Student: A methionine sits in a short loop between helices on our target, an HPt domain-containing protein from Treponema sp. How does this antibody Fv meet it?

Target: MDLCETLATINVDIEEALGRFMGNKDLLVMMYKKMPDSINKNKDIIPDIQAGNIDAAIQKAHTLKGNMGNLSIKPMYEAYAKITEQLRAGDTAGATEGVNAIQDYQNKLLEILANC

Starting design: VH: QVQLTESGPGLVAPSQSLSITCTVSGFSETNYVDHWVRQPPGKGLEWLVVILTNGIAFYNSALKSRLSISKDNSKSQVFLKMNSLQTDDTAMYYCARASREAYWGQGTTLTVSS VL: DIELTQSPATLSVTPGDSVSLSCRASQSVKDNLHWYQQKSHESPRLLIKYVSELASGIPSRFSGSGSGTDFTLSINSVETEDFGMYFCQQGTGNTYTFGGGTKLEIK

Co-folded model of the target and the binder:
Amino acid sequence: MDLCETLATINVDIEEALGRFMGNKDLLVMMYKKMPDSINKNKDIIPDIQAGNIDAAIQKAHTLKGNMGNLSIKPMYEAYAKITEQLRAGDTAGATEGVNAIQDYQNKLLEILANC
Amino acid sequence: QVQLTESGPGLVAPSQSLSITCTVSGFSETNYVDHWVRQPPGKGLEWLVVILTNGIAFYNSALKSRLSISKDNSKSQVFLKMNSLQTDDTAMYYCARASREAYWGQGTTLTVSS
Amino acid sequence: DIELTQSPATLSVTPGDSVSLSCRASQSVKDNLHWYQQKSHESPRLLIKYVSELASGIPSRFSGSGSGTDFTLSINSVETEDFGMYFCQQGTGNTYTFGGGTKLEIK
């Protein structure tokens, strides 16, 4: 089963993403394969919240939101969009809960991408 | 309604540079990519470049040394630049903004002539 | 780069005729072959994606077939609104290629 078919089973909107790239599946796959590095680079949101580094937490959440949105990874896009809004509103408890809540999905995505 | 409008110089001398602007209105989605495609008179389509929301771009390899793309998200504008124009760069230039559906502009004509 | 060769260059038909347009790739593009329509003085419009999937809003008289290097766009019972240019397109690697086009014109 190819990568795009596998990603579609976890609520990644492959048809929307392919539409963006005018049907160039190779470019789309290339971008998916870059996501583990992007996720690892921006993963330490809760440590930033705990240290009072709210601007850094916002930057990481916003970067993940943008990258997941470009690739139609809907659950993570929606989660980090909400986390970004919560952090900007000072709701650090809600943002922490949001980061924790998306971790199982995020780990599943990373496992799929590691095995491609 | 979504509308894309290309704006460029119309007529340019050989060896000069081109700058074309695509202005997008009525587009409500936050996630998209933008493409440039050209069509010489009476000929087929030639893809030029794609740029993602985060600024990453991929160029037609035959033209890469002469092309650059940039954008201003706050103005919903995308900019195509091409250096060292030749007469065979004469074409209709289209921008397109795509997500699930793609929206195309009506195009702007560039003529490269002495 | 992968070249796409379309034939015939021009196809003259009467409304009601059925037609087939050919697109051949210089090397395999698997099922990553798409078809666009461009009417006179209009921008291109996506017709068929991935060889055979109709794009949104496209009439069922359009169909696509083929695989690998040899692809066909078929129009069953051409209507007057169908006259114009038809291009095949592929995207592989980090680039895109269009065919040279087939002009469908009234006889």

Tutor: That is M22. Target residues carry no prefix, H: and L: mark the antibody's heavy and light chains, and numbering is sequential along each chain. Every structure and binding effect here comes from a computational prediction, not a measurement.

H:H35, H:W104 and L:Y96 lie against M22, and L:Q89 hydrogen-bonds to its backbone. CDR-H1 and CDR-H3 meet R20, CDR-H2 reaches F21, L27, M30, M31 and N70, and the CDR-L3 backbone bonds to N24 and D26.

Student: What does H:L52F do in CDR-H2?

Tutor: It is predicted to destabilize the complex, so leucine stays. The ring keeps leucine's contacts with F21 and M31 and adds N70, but H:S99 loses a hydrogen bond to R20 and H:W104 leaves M22. The extra bulk may shift how the heavy chain sits.

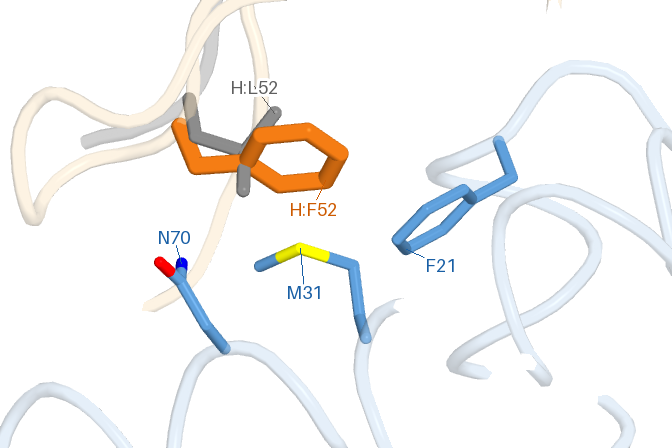
H:L52F beside F21, M31 and N70, with the old side chain gray, the new one orange and target residues blue. These views use one predicted model apiece and draw its polar contacts as dashes; the text counts only contacts that most of the models share.

Student: And H:L52F together with H:Y32S, H:R100Q and L:Y96S?

Tutor: That mutant is a far poorer predicted binder. Glutamine gives up the salt bridges from H:R100 to D13 and E15. Serine loses the bond from L:Y96 to the F21 backbone and its packing around M22, while H:S99 stops bonding to R20. A new backbone bond from H:S32 to N70 apparently cannot compensate.

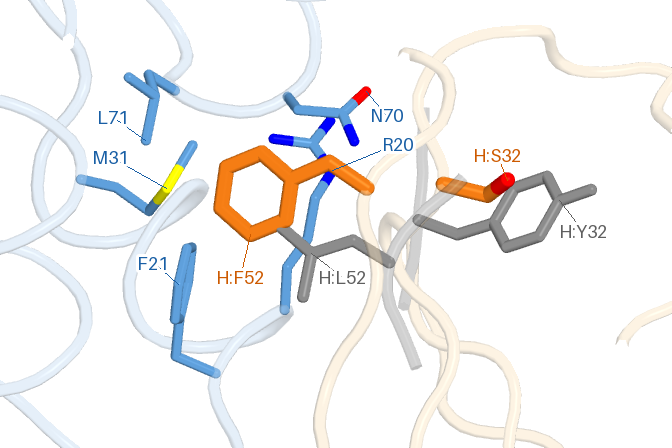
H:L52F and H:Y32S with R20, F21, M31, N70 and L71.

Student: What about H:L52E with L:Y96I?

Tutor: The pair is predicted to stabilize the complex, giving the best design so far. Glutamate still rests on M31 and can accept hydrogen bonds from the amides of N67 and N70. In CDR-L3, isoleucine lets go of F21 but stays against M22, N24 and L27. H:V33 now meets F21, and H:W47 meets L27. Either swap could be responsible, and both carry forward.

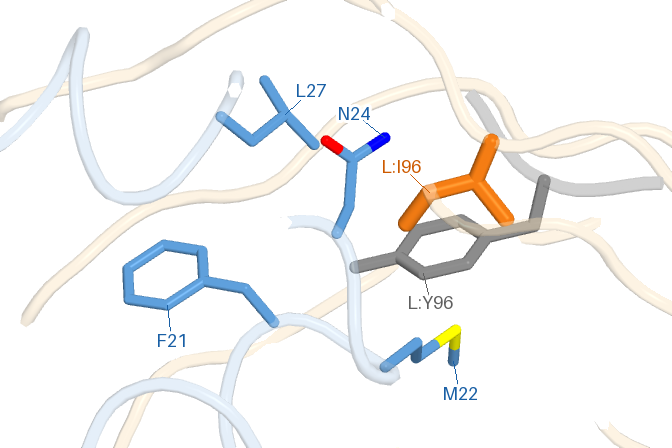
L:Y96I with F21, M22, N24 and L27.

Student: From there, how do H:E52Q, H:I56E, H:F58I and L:G93R fare?

Tutor: Together they are predicted to be neutral, and they are not kept. CDR-H2 loses the H:E52 hydrogen bonds, the H:I56 contacts with M31 and K34, and the reach of H:F58 to K34. Gains elsewhere, including a salt bridge from H:R100 to D13, may offset that.

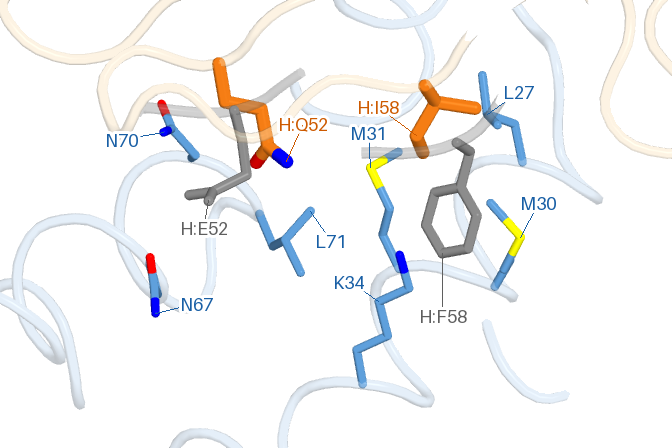
H:F58I and H:E52Q with L27, M30, M31, K34, N67 and N70.

Student: And L:G93D alone?

Tutor: It is predicted to be tolerated, with no real gain, so glycine stays. The backbone bond to N24 survives, while the one to D26 goes. Bonding through the main chain may explain why this position can accept a different side chain.

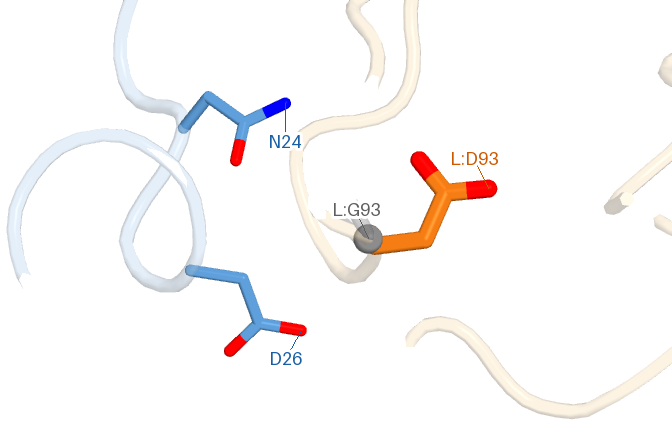
L:G93D with N24 and D26.

Student: What happens with H:E52F and L:T92S?

Tutor: This mutant is expected to be a weaker binder than the best design so far. Phenylalanine lies against F21, M31 and N70 but cannot reproduce glutamate's hydrogen bonds, and L:I96 slips off N24 and L27. Threonine and serine at L:92 both only graze the target, so the ring is the likelier cause.

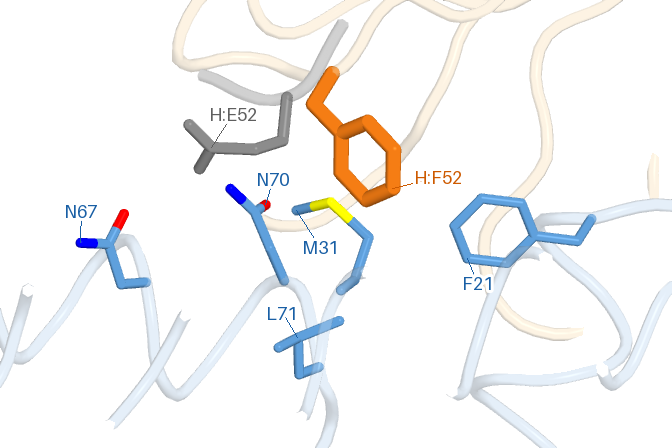
H:E52F with F21, M31, N67, N70 and L71.

Student: How about H:T30Y, L:Y50L, L:G91K and L:N94L?

Tutor: The set is predicted to be highly damaging. H:Y30 gains H62 and K65, and L:L94 keeps M30, but L:L50 loosens from G23. Lysine at L:91 trades glycine's backbone bond to K25 for contacts with M22 and N24. Meanwhile L:Q89 loses its bond to M22, and L:G93 and L:T95 lose theirs to N24. The long side chain may be crowding its neighbors off the target loop.

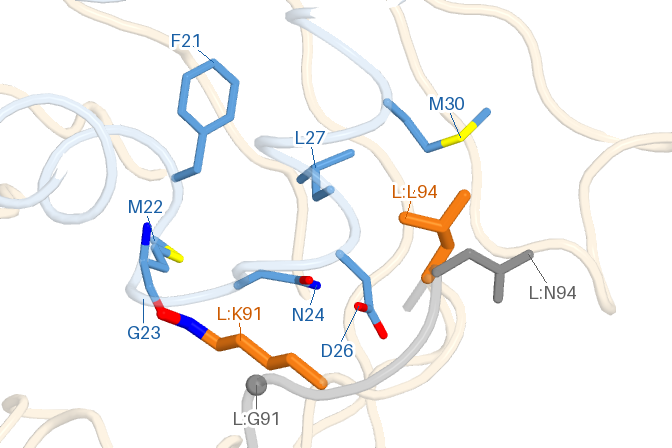
L:N94L and L:G91K with M22, G23, N24, D26, L27 and M30.

Student: What of H:N31H, H:H35V, L:Q89H and L:T92N?

Tutor: They are predicted to destabilize the complex greatly. H:H31 adds contacts with R20 and N70, and L:92 remains peripheral. However, valine cannot make the bond from H:H35 to the R20 backbone, and histidine fails to replace the bond from L:Q89 to the M22 backbone. Such bonds need precisely placed polar groups, so their loss is a plausible cause.

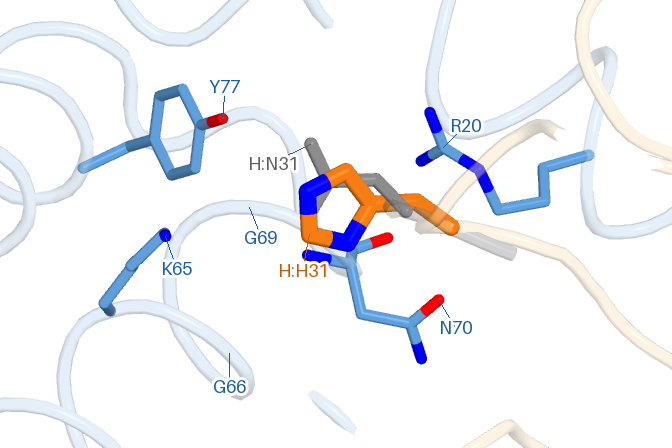
H:N31H with R20, G69, N70 and Y77.

Student: Suppose the swaps are H:Y32H, L:G91L, L:G93I and L:I96F?

Tutor: A much weaker binder is expected. Backbone bonds vanish from H:32 to N70, from L:91 to K25, and from L:93 to N24 and D26. Leucine and isoleucine find some packing, but L:F96 loses M22 and only brushes N24 and L27. CDR-L3 probably lacks room for so much bulk at once.

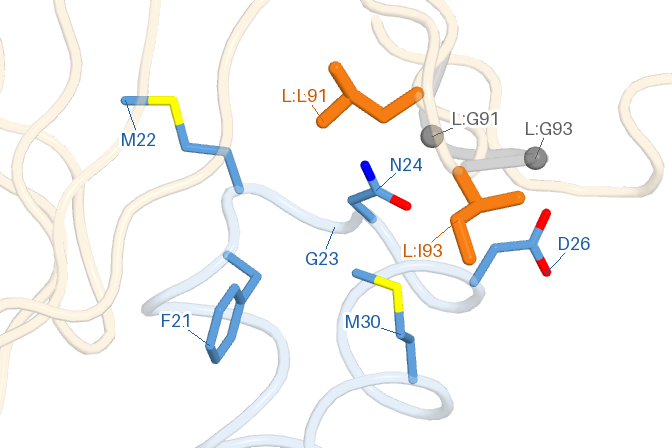
L:G91L and L:G93I with M22, G23, N24, D26 and M30.

Student: What does H:N54D do by itself?

Tutor: It is predicted to be deleterious. This CDR-H2 asparagine bonds to the T63 backbone, whereas aspartate turns to N67. Aspartate has no amide to donate a hydrogen bond, and its charge is costly to remove from water. Either could matter in this background, where H:E52 is also acidic.

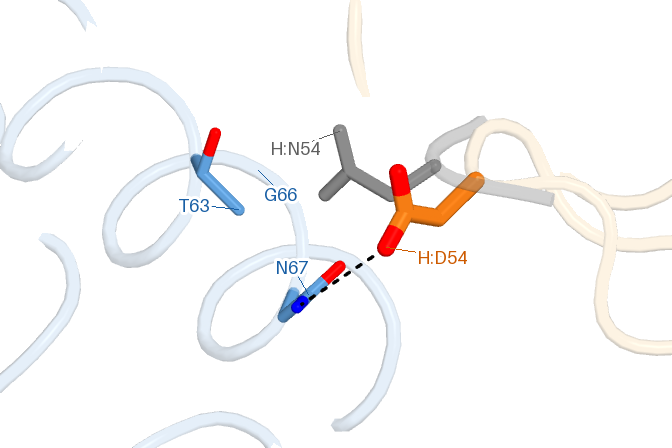
H:N54D with T63, G66 and N67.

Student: And H:F58K, L:Y50R, L:Q89V and L:N94S?

Tutor: That combination is a much poorer predicted binder. L:R50 gains a salt bridge to E15, but lysine at H:58 keeps only L27 and M30 of the patch the ring covers, losing M31 and K34. L:V89 cannot bond to the M22 backbone, and L:S94 hardly reaches M30. The new charge pair seems too little to repay those losses.

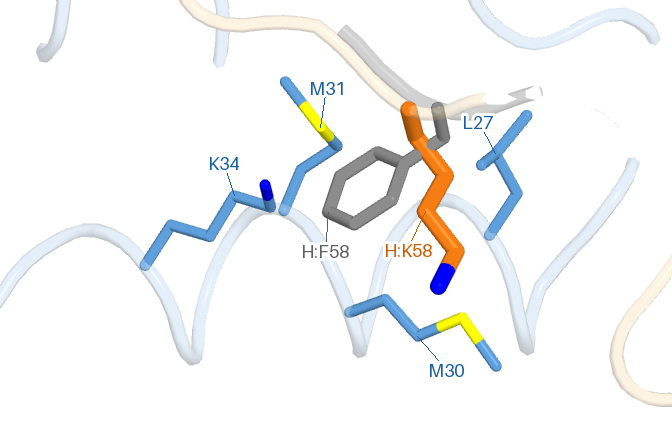
H:F58K with L27, M30, M31 and K34.

Student: How does H:A98M fare in CDR-H3?

Tutor: It is predicted to be advantageous and joins the best design so far. Alanine touches only R20, while the longer, flexible methionine also reaches M22, probably filling space with nonpolar packing. H:T30 and H:N31 gain contacts with Y77 too. As the only swap, it earns the credit.

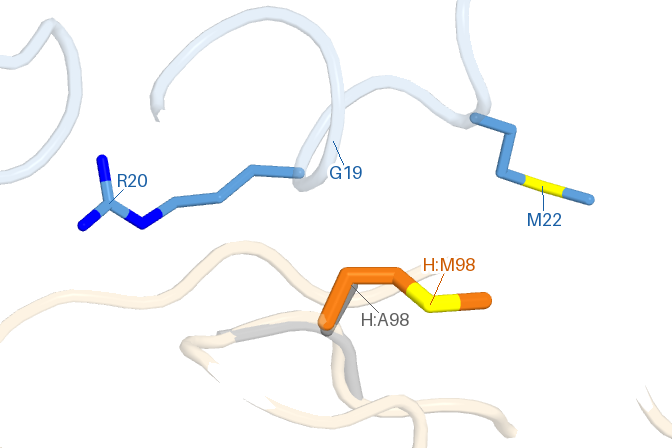
H:A98M with G19, R20 and M22.

Student: What about H:T53S on that design?

Tutor: The swap is predicted to destabilize the complex, so threonine stays. Both side chains hydrogen-bond to N70, so that contact does not explain it. Elsewhere, the Y77 contacts and the bond from H:E52 to N67 disappear. Perhaps threonine's methyl group helps hold CDR-H2 in position.

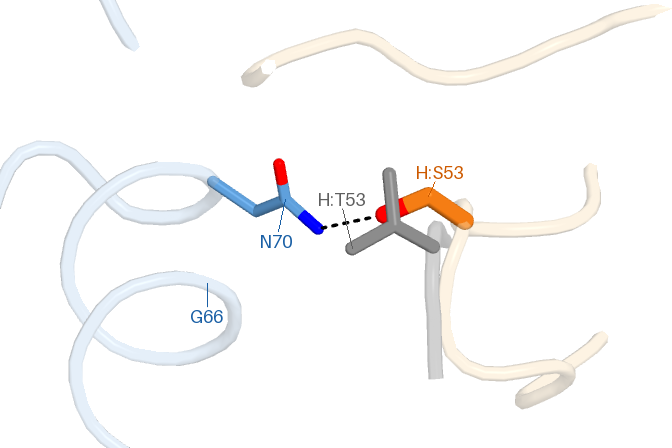
H:T53S with G66 and N70.

Student: And H:N31G, H:E52D, H:N54D and L:T95N?

Tutor: This mutant is a better predicted binder and becomes the best design so far. Glycine exchanges packing against G69 and Y77 for a backbone bond to R20. H:D52 keeps M31 but loses the N67 bond, H:D54 loses the T63 bond, and L:N95 preserves the backbone bond to N24. L:Q89 gains packing against M22.

A closer fit around R20 and M22 may help, though the contacts do not fully explain the gain. H:N54D is predicted to be deleterious alone, so here it is either outweighed or behaves differently among new neighbors.

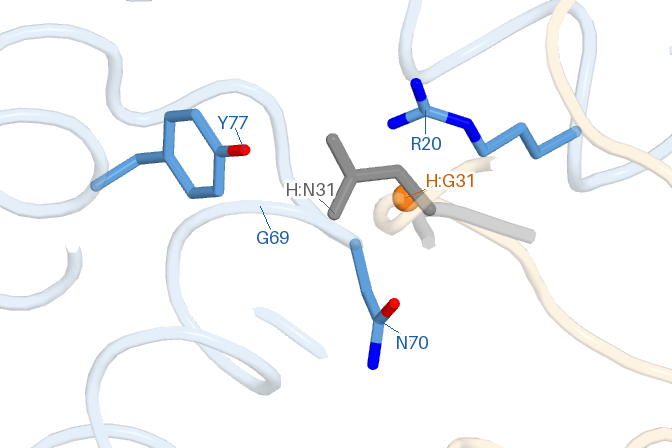
H:N31G with R20, G69, N70 and Y77.

Student: What does H:S99Y change?

Tutor: It is predicted to be neutral, and serine stays. A glancing contact with R20 becomes a backbone hydrogen bond, but the ring itself finds no steady partner, which may be why it adds nothing overall.

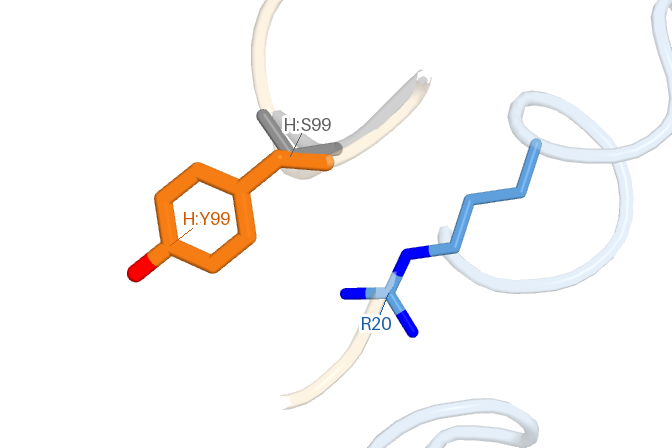
H:S99Y with R20.

Student: How about H:D52F, H:T53N, L:N32E and L:T92S?

Tutor: Together they are predicted to be strongly deleterious. Phenylalanine spreads over F21, M31, N70 and L71, but its neighbor H:N53 loses threonine's bond to N70. In CDR-L1, glutamate loses the bond from L:N32 to the G23 backbone, while L:92 stays marginal. Added nonpolar contact seems a poor substitute for those bonds.

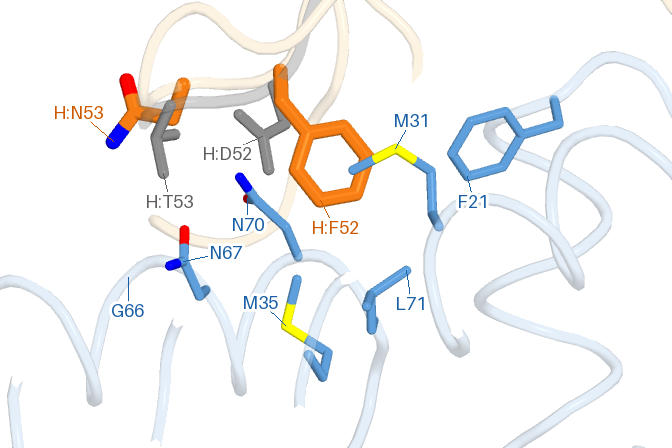
H:D52F and H:T53N with F21, M31, N67, N70 and L71.

Student: Which design comes out best overall?

Tutor: The one carrying H:N31G, H:L52D, H:N54D, H:A98M, L:T95N and L:Y96I relative to the start. It is expected to be a far stronger binder than the starting design, and its interface is predicted with confidence.

Final design: VH: QVQLTESGPGLVAPSQSLSITCTVSGFSETGYVDHWVRQPPGKGLEWLVVIDTDGIAFYNSALKSRLSISKDNSKSQVFLKMNSLQTDDTAMYYCARMSREAYWGQGTTLTVSS VL: DIELTQSPATLSVTPGDSVSLSCRASQSVKDNLHWYQQKSHESPRLLIKYVSELASGIPSRFSGSGSGTDFTLSINSVETEDFGMYFCQQGTGNNITFGGGTKLEIK

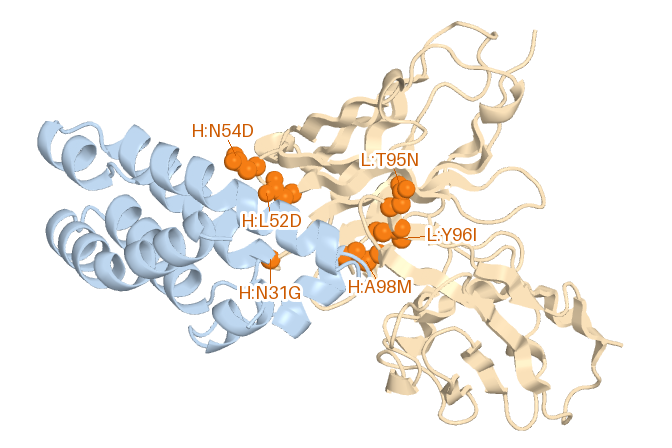
The whole final complex, with the target pale blue, the binder pale orange and side chains that differ from the start as orange spheres.

Student: So what does this target want from a binder?

Tutor: The predictions favor surrounding M22 with nonpolar side chains, such as H:M98 and L:I96, while polar ones bond to the nearby backbone: H:H35 to R20, L:Q89 to M22 and L:N32 to G23. They favor a CDR-L3 whose backbone can reach N24 and D26, hydrophobic cover from H:F58 over L27, M30 and M31, and threonine at H:53 against N70. At H:52, the improved designs carry an acidic side chain resting on M31.

They disfavor phenylalanine at H:52, serine at H:53, bulky replacements for L:G91, and swaps that remove the bonds to the target's backbone. Single swaps support methionine at H:98, threonine at H:53 and avoiding phenylalanine at H:52. The rest is inferred from combined swaps and is less certain.